# An antibody Fv against a DUF192 domain-containing protein

The target was a DUF192 domain-containing protein, possibly one domain of a longer chain. Its site combined strands with neighbouring loops.

Target sequence: MFRRSVPDGYALVFPFDGADTQWLHMLFVPFAIDALWLVDGEVRKRKRLAPFVGLGRGRADTVVELPAGAADGVSVGDEVRLVE

Starting Fv: VH: QVQLQESGPGLVKPSETLSLTCTVSGGSMSLLYYLWGWIRQPPGKGLEWIGSISSSGLALYNPSLKSRVTISVDTSKNQFSLKMNSMTAADTAVYYCARIYLFRSSSSGGHYDNYFDYWGQGTLVTVSS VL: QSALTQPPSVSGAPGQRVAISCTGSSASIFAGYSVHWYQQLPRTAPKLLIYGSNKRPSGVPDRFSGSQSGTSASLVITGLQPEDEADYFCQSADVIRGRRVFGTGTKVTVL

Computed backbone of the complex, before any changes:
């Protein structure tokens, strides 16, 4: 069960007020991540962002960031629940 | 509580290589959203970021120093290190290691922001002939 | 050359308010990044004081506050105490040069 505030070293969850286009970039970031753009808990986009140069955008009311590889089994259209 | 401690020589001759090690205790170096960094401060002056490294070994350097700096990490020993070649008197400074926390917020504009949350005590390195 | 400029010193009597500015040298400084502040007591390492422009870590008194607008940021100390005598540094990013940058530092003197 994820809480809204995620412990260090786990997935990061970023809620926003309503769904809008959310840009992510990896400037100064020396590791890769898997990013999920969610609307109402549904995955609208999944993208691996490369170190330093990774860039992605998608419509989201929530963005979830995971270690690279952790979202390999996640598809667009899947539901993701925040658990505590 | 995470603690960091620098170790290495306090005196380096001009043109020689500085080698420092930072030992991390009270926590893991394997967490994704933390970097391990080096900062220096000449006596009576400001702070200069030297560079940082992720636990996977991928480093980012201050461009002004990149040609003579190498940072490495050994997570099995909870240590990371700094080597700086071709030392001159201008490199005399207190050298700090620090942990860097990376985070995003709705106000950060789609990038990771960062701050230095834990610092070592610092070690003075004097470059003198 | 530092990309973030602070006044070299500010002073105030106990109980007074002091403000420290932190100004970026060009539009590439900050560039969507927050400003963070560090306190360095004499002969000690810097310690995080303010992050995310205006947030206090646990244990930092509410008499310390921060703000940011454009390429400028400010740290305010109200109710100045003798133990606040220290050097204060801001920190952010220089996007074009690809580096983390610290301000030039401000010595706070309590009169």
């Amino acid at each position: 069960m994820f809480r809204r505030s995620v412990p260090d070293g786990y997935a990061l969850v970023f809620p926003f007020d309503g769904a809008d286009t959310q840009w992510l970039h990896m400037l100064f970031v020396p590791f890769a991540i898997d990013a999920l753009w969610l609307v109402d808990g549904e995955v609208r986009k999944r993208k691996r962002l490369a170190p330093f140069v990774g860039l992605g955008r998608g419509r989201a009311d929530t963005v979830v960031e995971l270690p690279a590889g952790a979202a390999d089994g996640v598809s667009v259209g899947d539901e993701v629940r925040l658990v505590e | 509580q995470v603690q960091l401690q620098e170790s290495g020589p306090g005196l380096v001759k001009p043109s020689e290589t500085l080698s420092l090690t930072c030992t991390v205790s009270g926590g893991s170096m394997s967490l994704l959203y933390y970097l391990w960094g080096w900062i220096r401060q000449p006596p009576g002056k400001g702070l200069e970021w030297i560079g940082s490294i992720s636990s996977s070994g991928l480093a980012l350097y201050n461009p002004s120093l990149k040609s003579r700096v190498t940072i490495s990490v050994d997570t099995s020993k909870n240590q990371f290190s700094l080597k700086m070649n071709s030392m001159t008197a201008a490199d005399t400074a207190v050298y700090y290691c620090a942990r860097i926390y990376l985070f995003r917020s709705s106000s950060s504009g789609g990038h990771y922001d960062n701050y230095f949350d834990y610092w070592g005590q610092g070690t003075l390195v004097t470059v003198s002939s | 050359q530092s990309a973030l400029t602070q006044p070299p010193s500010v002073s105030g009597a106990p109980g007074q308010r002091v403000a420290i500015s932190c100004t970026g040298s060009s539009a590439s400084i900050f560039a969507g990044y927050s400003v963070h502040w560090y306190q360095q007591l004499p002969r000690t390492a810097p310690k995080l004081l303010i992050y995310g422009s205006n947030k206090r870590p646990s244990g930092v008194p509410d008499r310390f506050s921060g703000s940011q607008s454009g390429t400028s940021a400010s740290l305010v100390i109200t109710g100045l105490q003798p133990e606040d005598e220290a050097d204060y540094f801001c920190q952010s990013a220089d996007v074009i040069r690809g580096r983390r940058v610290f301000g030039t530092g401000t010595k706070v003197t309590v009169l």

All structures and binding effects described here were computed, not measured. Binder residues are labelled HC (heavy chain) or LC (light chain), and numbering is sequential along each chain. The starting Fv, the first parent sequence, had no reliably modelled position on the target.

## CDR-H3 and CDR-H1

Mutating HC tyrosine 112 to arginine, in CDR-H3, helped predicted binding. A defined complex emerged, with the arginine against target Val29 and salt-bridged to Glu65, a charge pairing unavailable to tyrosine. This mutant became the parent sequence.

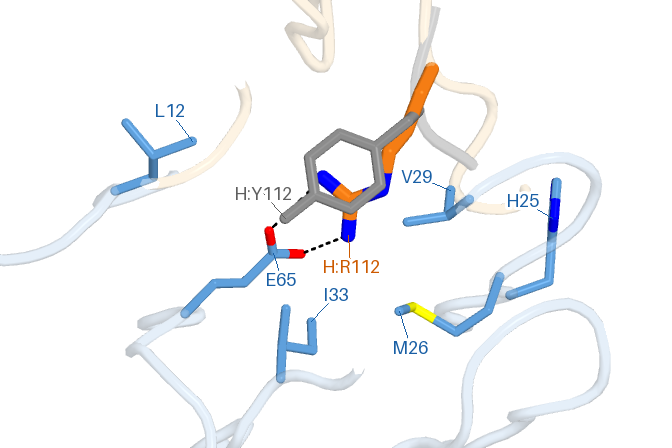
HC tyrosine 112 (gray) to arginine (orange), with target residues including Val29 and Glu65 in blue. Dashes in these pictures mark polar contacts in a single prediction; the text counts only contacts that most of the models share.

With HC leucine 32 to proline, histidine 111 to leucine and arginine 112 to lysine, the modelled grip was about the same. Lysine preserved the salt bridge. HC Pro32 kept target Pro67 but lost Phe31 and Leu66, while HC Leu111 replaced hydrogen bonds to target His25 with packing. New hydrogen bonds elsewhere may have compensated. The parent sequence stayed.

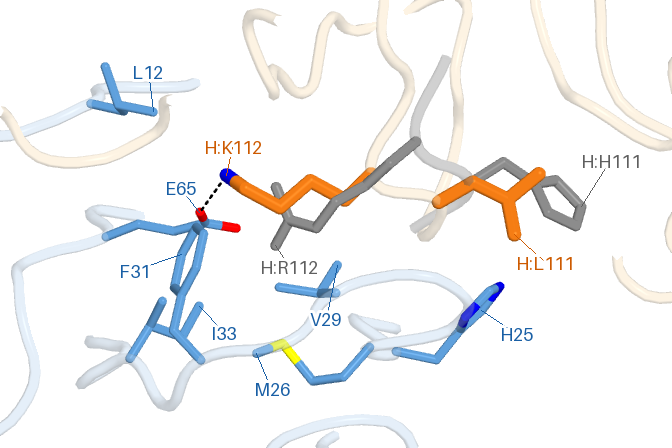
HC arginine 112 to lysine and histidine 111 to leucine, near target His25, Val29 and Glu65.

Changing HC leucine 32 to threonine, in CDR-H1, was predicted to make the Fv bind worse. Leucine had touched target Phe31, Leu66 and Pro67, and the mutant could not be placed reliably, perhaps because threonine offered less nonpolar surface. It was dropped.

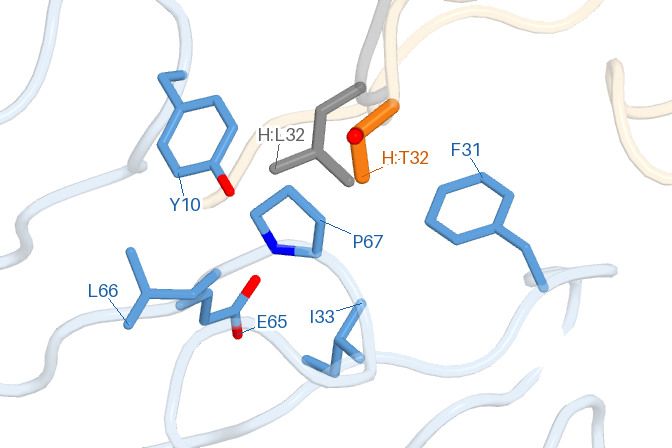
HC leucine 32 to threonine, near target Phe31, Leu66 and Pro67.

Combining HC leucine 32 to threonine, tyrosine 33 to phenylalanine and histidine 111 to glycine helped predicted binding. HC Phe33 gave up a hydrogen bond to target Glu65 but extended its packing from Leu12, Phe31 and Glu65 to Tyr10, Ala11, Ile33 and Leu66, a largely nonpolar pocket. HC Thr32 retained target Phe31 and Pro67. HC Gly111 kept the backbone bond to target His25, and HC Gly110 added another. No single mutation could be credited, and all three entered the parent sequence.

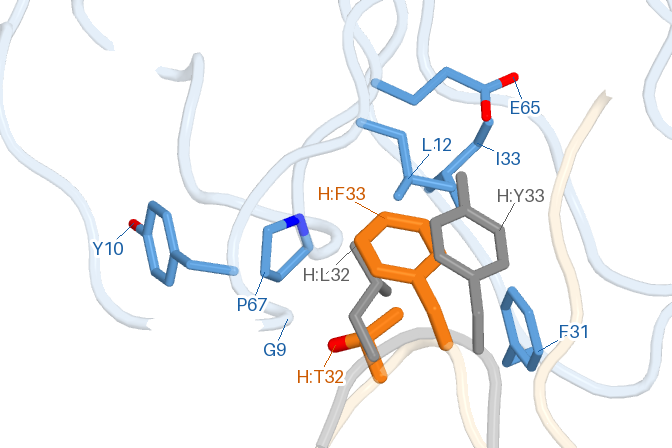
HC tyrosine 33 to phenylalanine and leucine 32 to threonine, near target Leu12, Phe31 and Pro67.

## CDR-H2 and neighbouring loops

With HC leucine 58 to methionine, HC leucine 102 to lysine and LC glycine 98 to arginine, the modelled grip was much worse, and no dependable complex remained. HC Leu58 had rested on target Pro30 and Pro51, HC Leu102 on Val29 and Phe31, and LC Gly98 had grazed Phe28. Two new charges beside nonpolar surface were a plausible cause. The set was discarded.

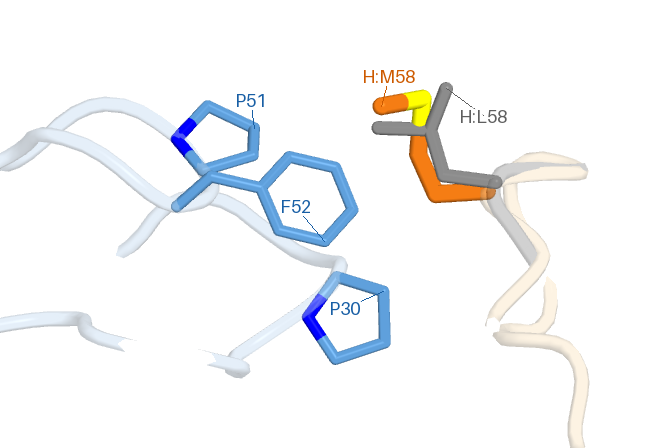
HC leucine 58 to methionine, laid onto the parent sequence's pose, near target Pro30, Pro51 and Phe52.

Changing HC leucine 60 to threonine, in CDR-H2, was predicted to make the Fv bind far worse. Leucine had lain against target Phe28, which a short, polar side chain probably could not cover. The mutant had no settled position and was dropped.

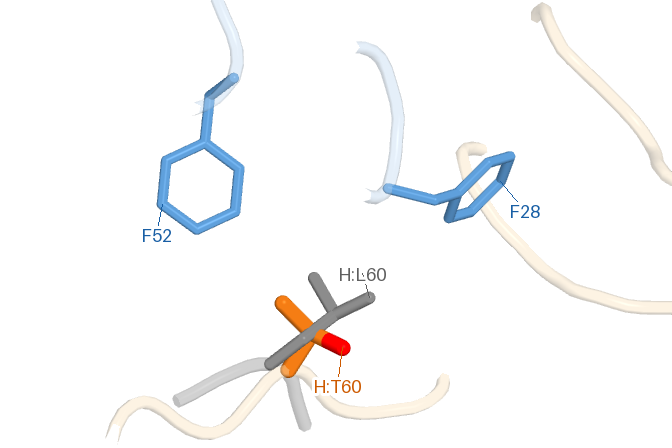
HC leucine 60 to threonine, near target Phe28 and Phe52.

Together, HC phenylalanine 33 to tyrosine, HC leucine 58 to arginine and LC glycine 98 to valine badly hurt predicted binding. They returned a hydroxyl to the pocket, put charge by target Pro30 and Pro51, and added bulk near Phe28. Without a reliable complex, their effects could not be separated. None was kept.

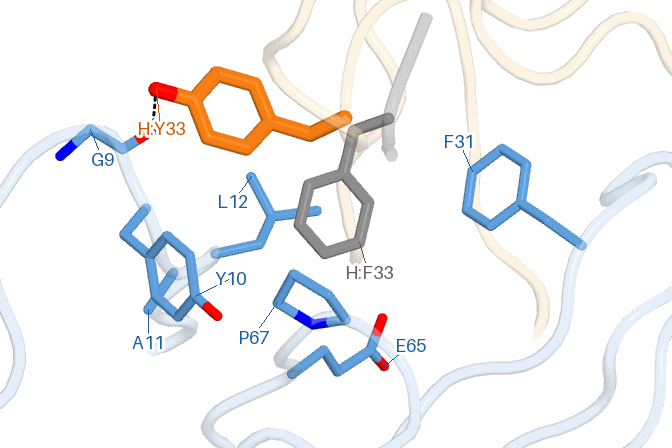
HC phenylalanine 33 to tyrosine, near target Leu12, Phe31 and Glu65.

## The surface around target Phe31 and Glu65

With HC threonine 32 to asparagine, the modelled grip was much worse. The residue kept target Pro67 but lost Phe31, and HC Phe33 lost target Ile33. The amide may have been too polar for this spot, so threonine stayed.

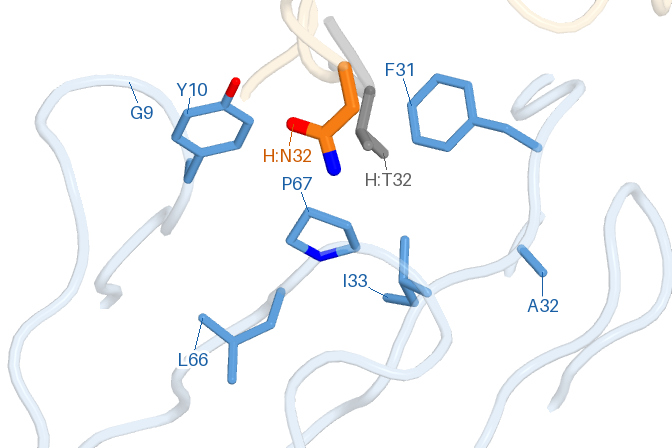
HC threonine 32 to asparagine, near target Phe31 and Pro67.

Changing HC arginine 112 to leucine was predicted to make the Fv bind far better. Leucine surrendered the salt bridge to target Glu65, kept Val29 and added Leu12. HC Thr32 and Phe33 also gained backbone hydrogen bonds to target Gly9. A compact aliphatic group apparently suited this patch and let CDR-H1 settle. This mutant became the parent sequence.

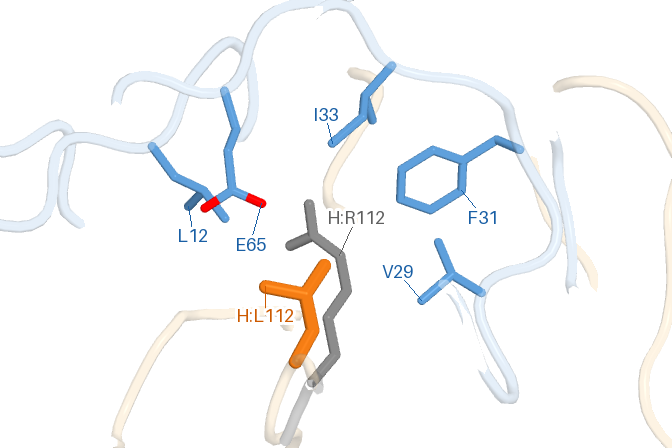
HC arginine 112 to leucine, near target Leu12, Val29 and Glu65.

Mutating HC leucine 60 to methionine, tyrosine 101 to methionine and arginine 104 to leucine badly hurt predicted binding and left no credible complex. HC Leu60 had covered target Phe28 and Phe52, while HC Tyr101 only brushed Gly9 and Leu12. HC Arg104 had packed against target Phe14 and Leu24 and paired with Glu65, making its lost charge a suspect. The set was discarded.

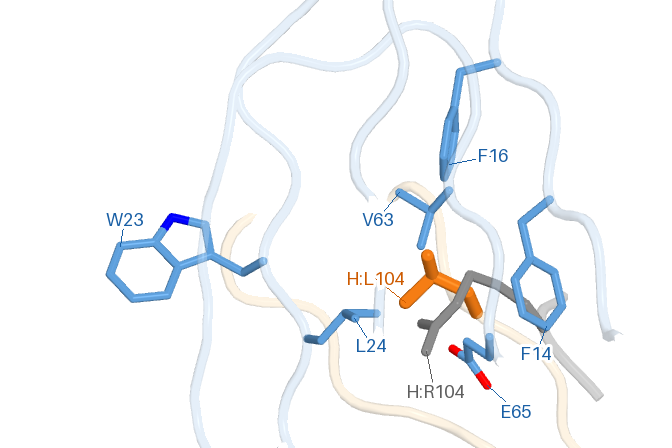
HC arginine 104 to leucine, near target Phe14, Leu24 and Glu65.

With HC leucine 112 to lysine, the modelled grip was worse. A salt bridge to target Glu65 returned, but the Leu12 contact and HC Thr32's bond to target Gly9 disappeared. Nonpolar packing seemed worth more here than charge, and leucine stayed.

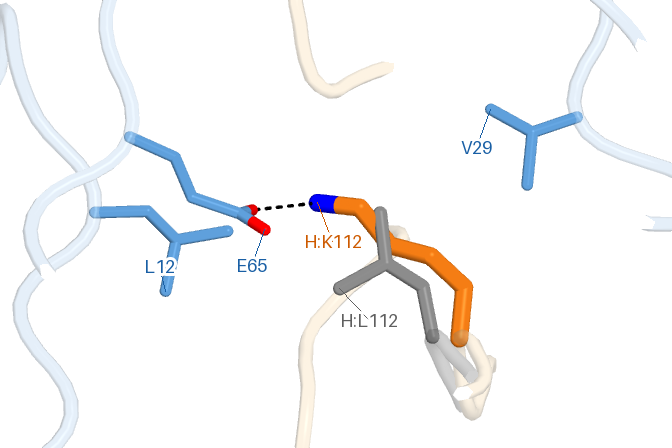
HC leucine 112 to lysine, near target Leu12, Val29 and Glu65.

## Contacts across the heavy-chain loops

With only HC leucine 60 changed to methionine, the Fv was predicted to bind about equally well. Methionine, also long and nonpolar, kept target Phe28 and Phe52 and added Pro30. This pointed to the other mutations in the earlier triple mutant containing it. The parent sequence was unchanged.

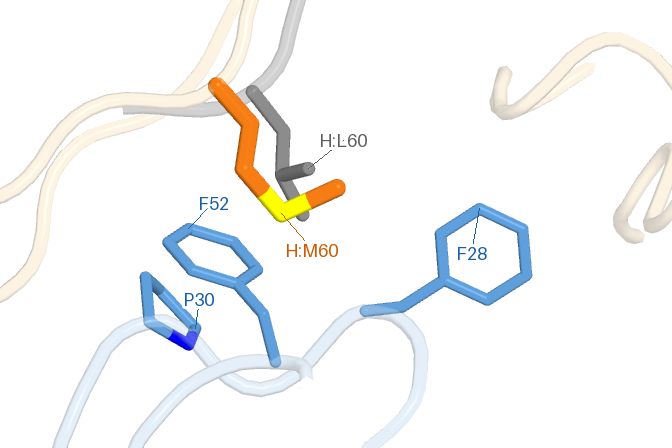
HC leucine 60 to methionine, near target Phe28, Pro30 and Phe52.

Mutating HC arginine 104 to serine, in CDR-H3, badly hurt predicted binding, and the Fv could no longer be placed reliably. Serine had neither the reach for target Phe14 and Leu24 nor the charge for Glu65, and probably both mattered. Arginine stayed.

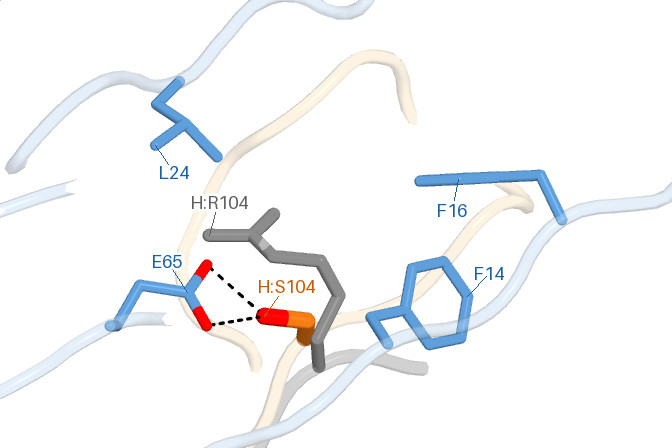
HC arginine 104 to serine, near target Phe14, Leu24 and Glu65.

With HC phenylalanine 33 to tyrosine, tyrosine 34 to leucine and arginine 104 to leucine, the modelled grip was much worse, with no dependable complex. The mutations altered the pocket residue, removed the ring resting on target Asp8 and Gly9, and took away Glu65's charged partner. Any could have contributed, and none was kept.

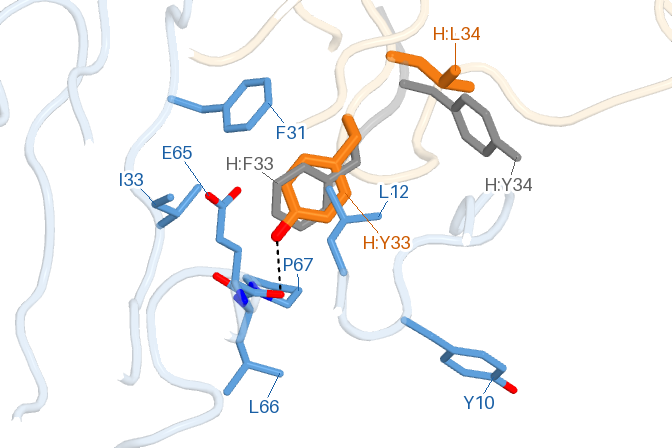
HC phenylalanine 33 to tyrosine and tyrosine 34 to leucine, near target Tyr10, Leu12 and Phe31.

Changing HC leucine 58 to alanine was predicted to make the Fv bind far worse. Alanine reached target Pro30 but not Pro51 or Phe52, and HC Ser54 lost its hydrogen bond to the Pro30 backbone. Leucine's bulk appeared necessary to span these loops, and it stayed.

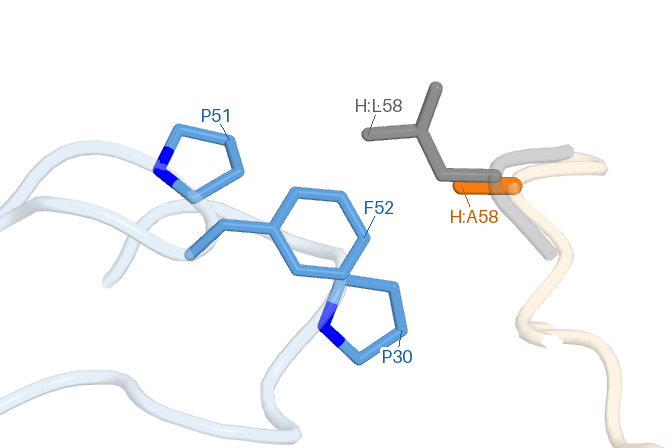
HC leucine 58 to alanine, near target Pro30, Pro51 and Phe52.

Mutating HC glycine 111 to leucine hurt predicted binding. Packing on target His25 and Leu27 replaced the backbone bond to His25, while HC Arg104 lost target Phe14 and HC Leu112 lost Leu12. In this parent sequence, the added bulk may have shifted CDR-H3. Glycine was retained.

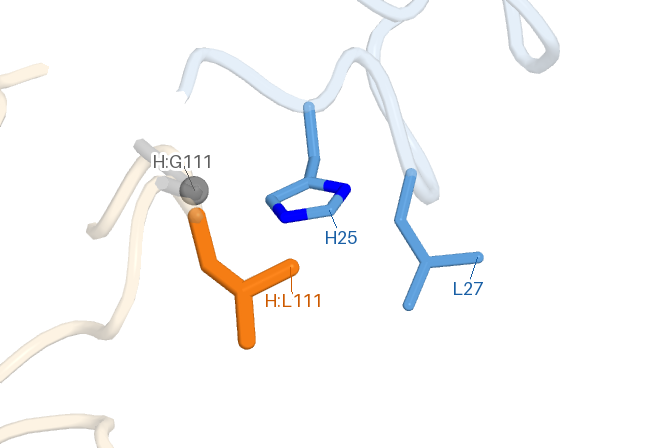
HC glycine 111 to leucine, near target His25 and Leu27.

## CDR-H1 against target Phe31

With HC leucine 35 to methionine, the modelled grip was worse. Methionine kept target Pro30 but lost Phe31, suggesting that the branched side chain fitted better. Leucine stayed.

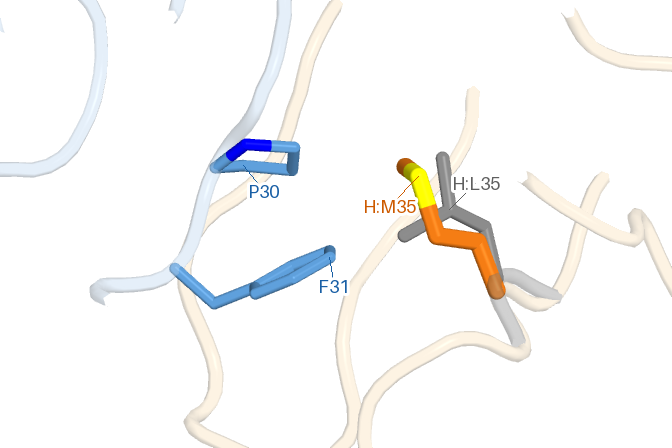
HC leucine 35 to methionine, near target Pro30 and Phe31.

Changing HC phenylalanine 33 to asparagine was predicted to make the Fv bind far worse. A small amide presumably could not fill the pocket lined by target Leu12, Phe31, Ile33 and Leu66. The mutant had no settled position and was dropped.

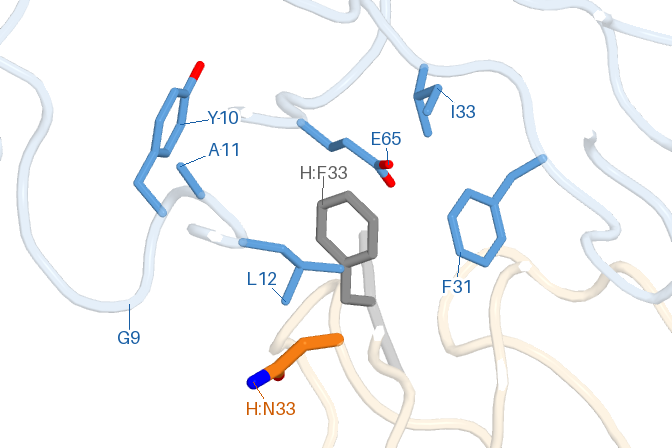
HC phenylalanine 33 to asparagine, near target Leu12, Phe31 and Ile33.

## The interface as a whole

The best design carried HC Thr32, Phe33, Gly111 and Leu112. Its predicted binding was far better than the starting Fv's, although the modelled interface was only moderately certain.

Final Fv: VH: QVQLQESGPGLVKPSETLSLTCTVSGGSMSLTFYLWGWIRQPPGKGLEWIGSISSSGLALYNPSLKSRVTISVDTSKNQFSLKMNSMTAADTAVYYCARIYLFRSSSSGGGLDNYFDYWGQGTLVTVSS VL: QSALTQPPSVSGAPGQRVAISCTGSSASIFAGYSVHWYQQLPRTAPKLLIYGSNKRPSGVPDRFSGSQSGTSASLVITGLQPEDEADYFCQSADVIRGRRVFGTGTKVTVL

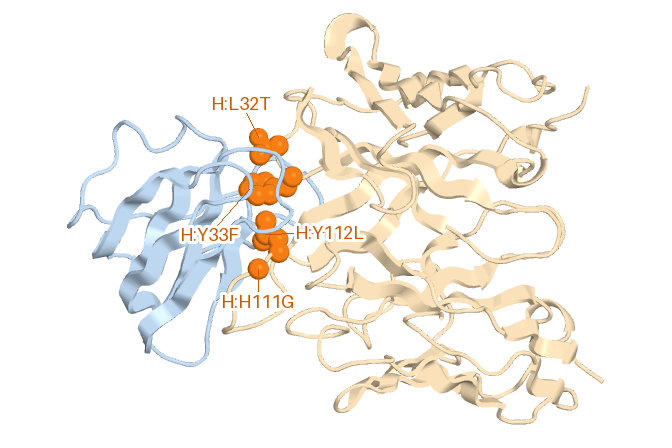
The final complex, with the target pale blue, the binder pale orange and side chains differing from the start as orange spheres.

The predictions favored a mostly nonpolar heavy-chain interface. HC Phe33 filled the central pocket, flanked by HC Thr32 and Leu35 on target Phe31. Leucine suited HC 112, against target Leu12 and Val29. CDR-H2 needed sizeable nonpolar side chains for target Phe28, Pro30, Pro51 and Phe52: leucine at HC 58, and leucine or methionine at HC 60.

The favored polar contacts were HC Arg104's salt bridge to target Glu65, and backbone hydrogen bonds from CDR-H1 to target Gly9 and from HC Gly109 to Gly111 to target His25. The predictions argued against asparagine at HC 32 or 33, methionine at HC 35, short side chains at HC 58, 60 or 104, leucine at HC 111, and trading HC Leu112 for a positive charge.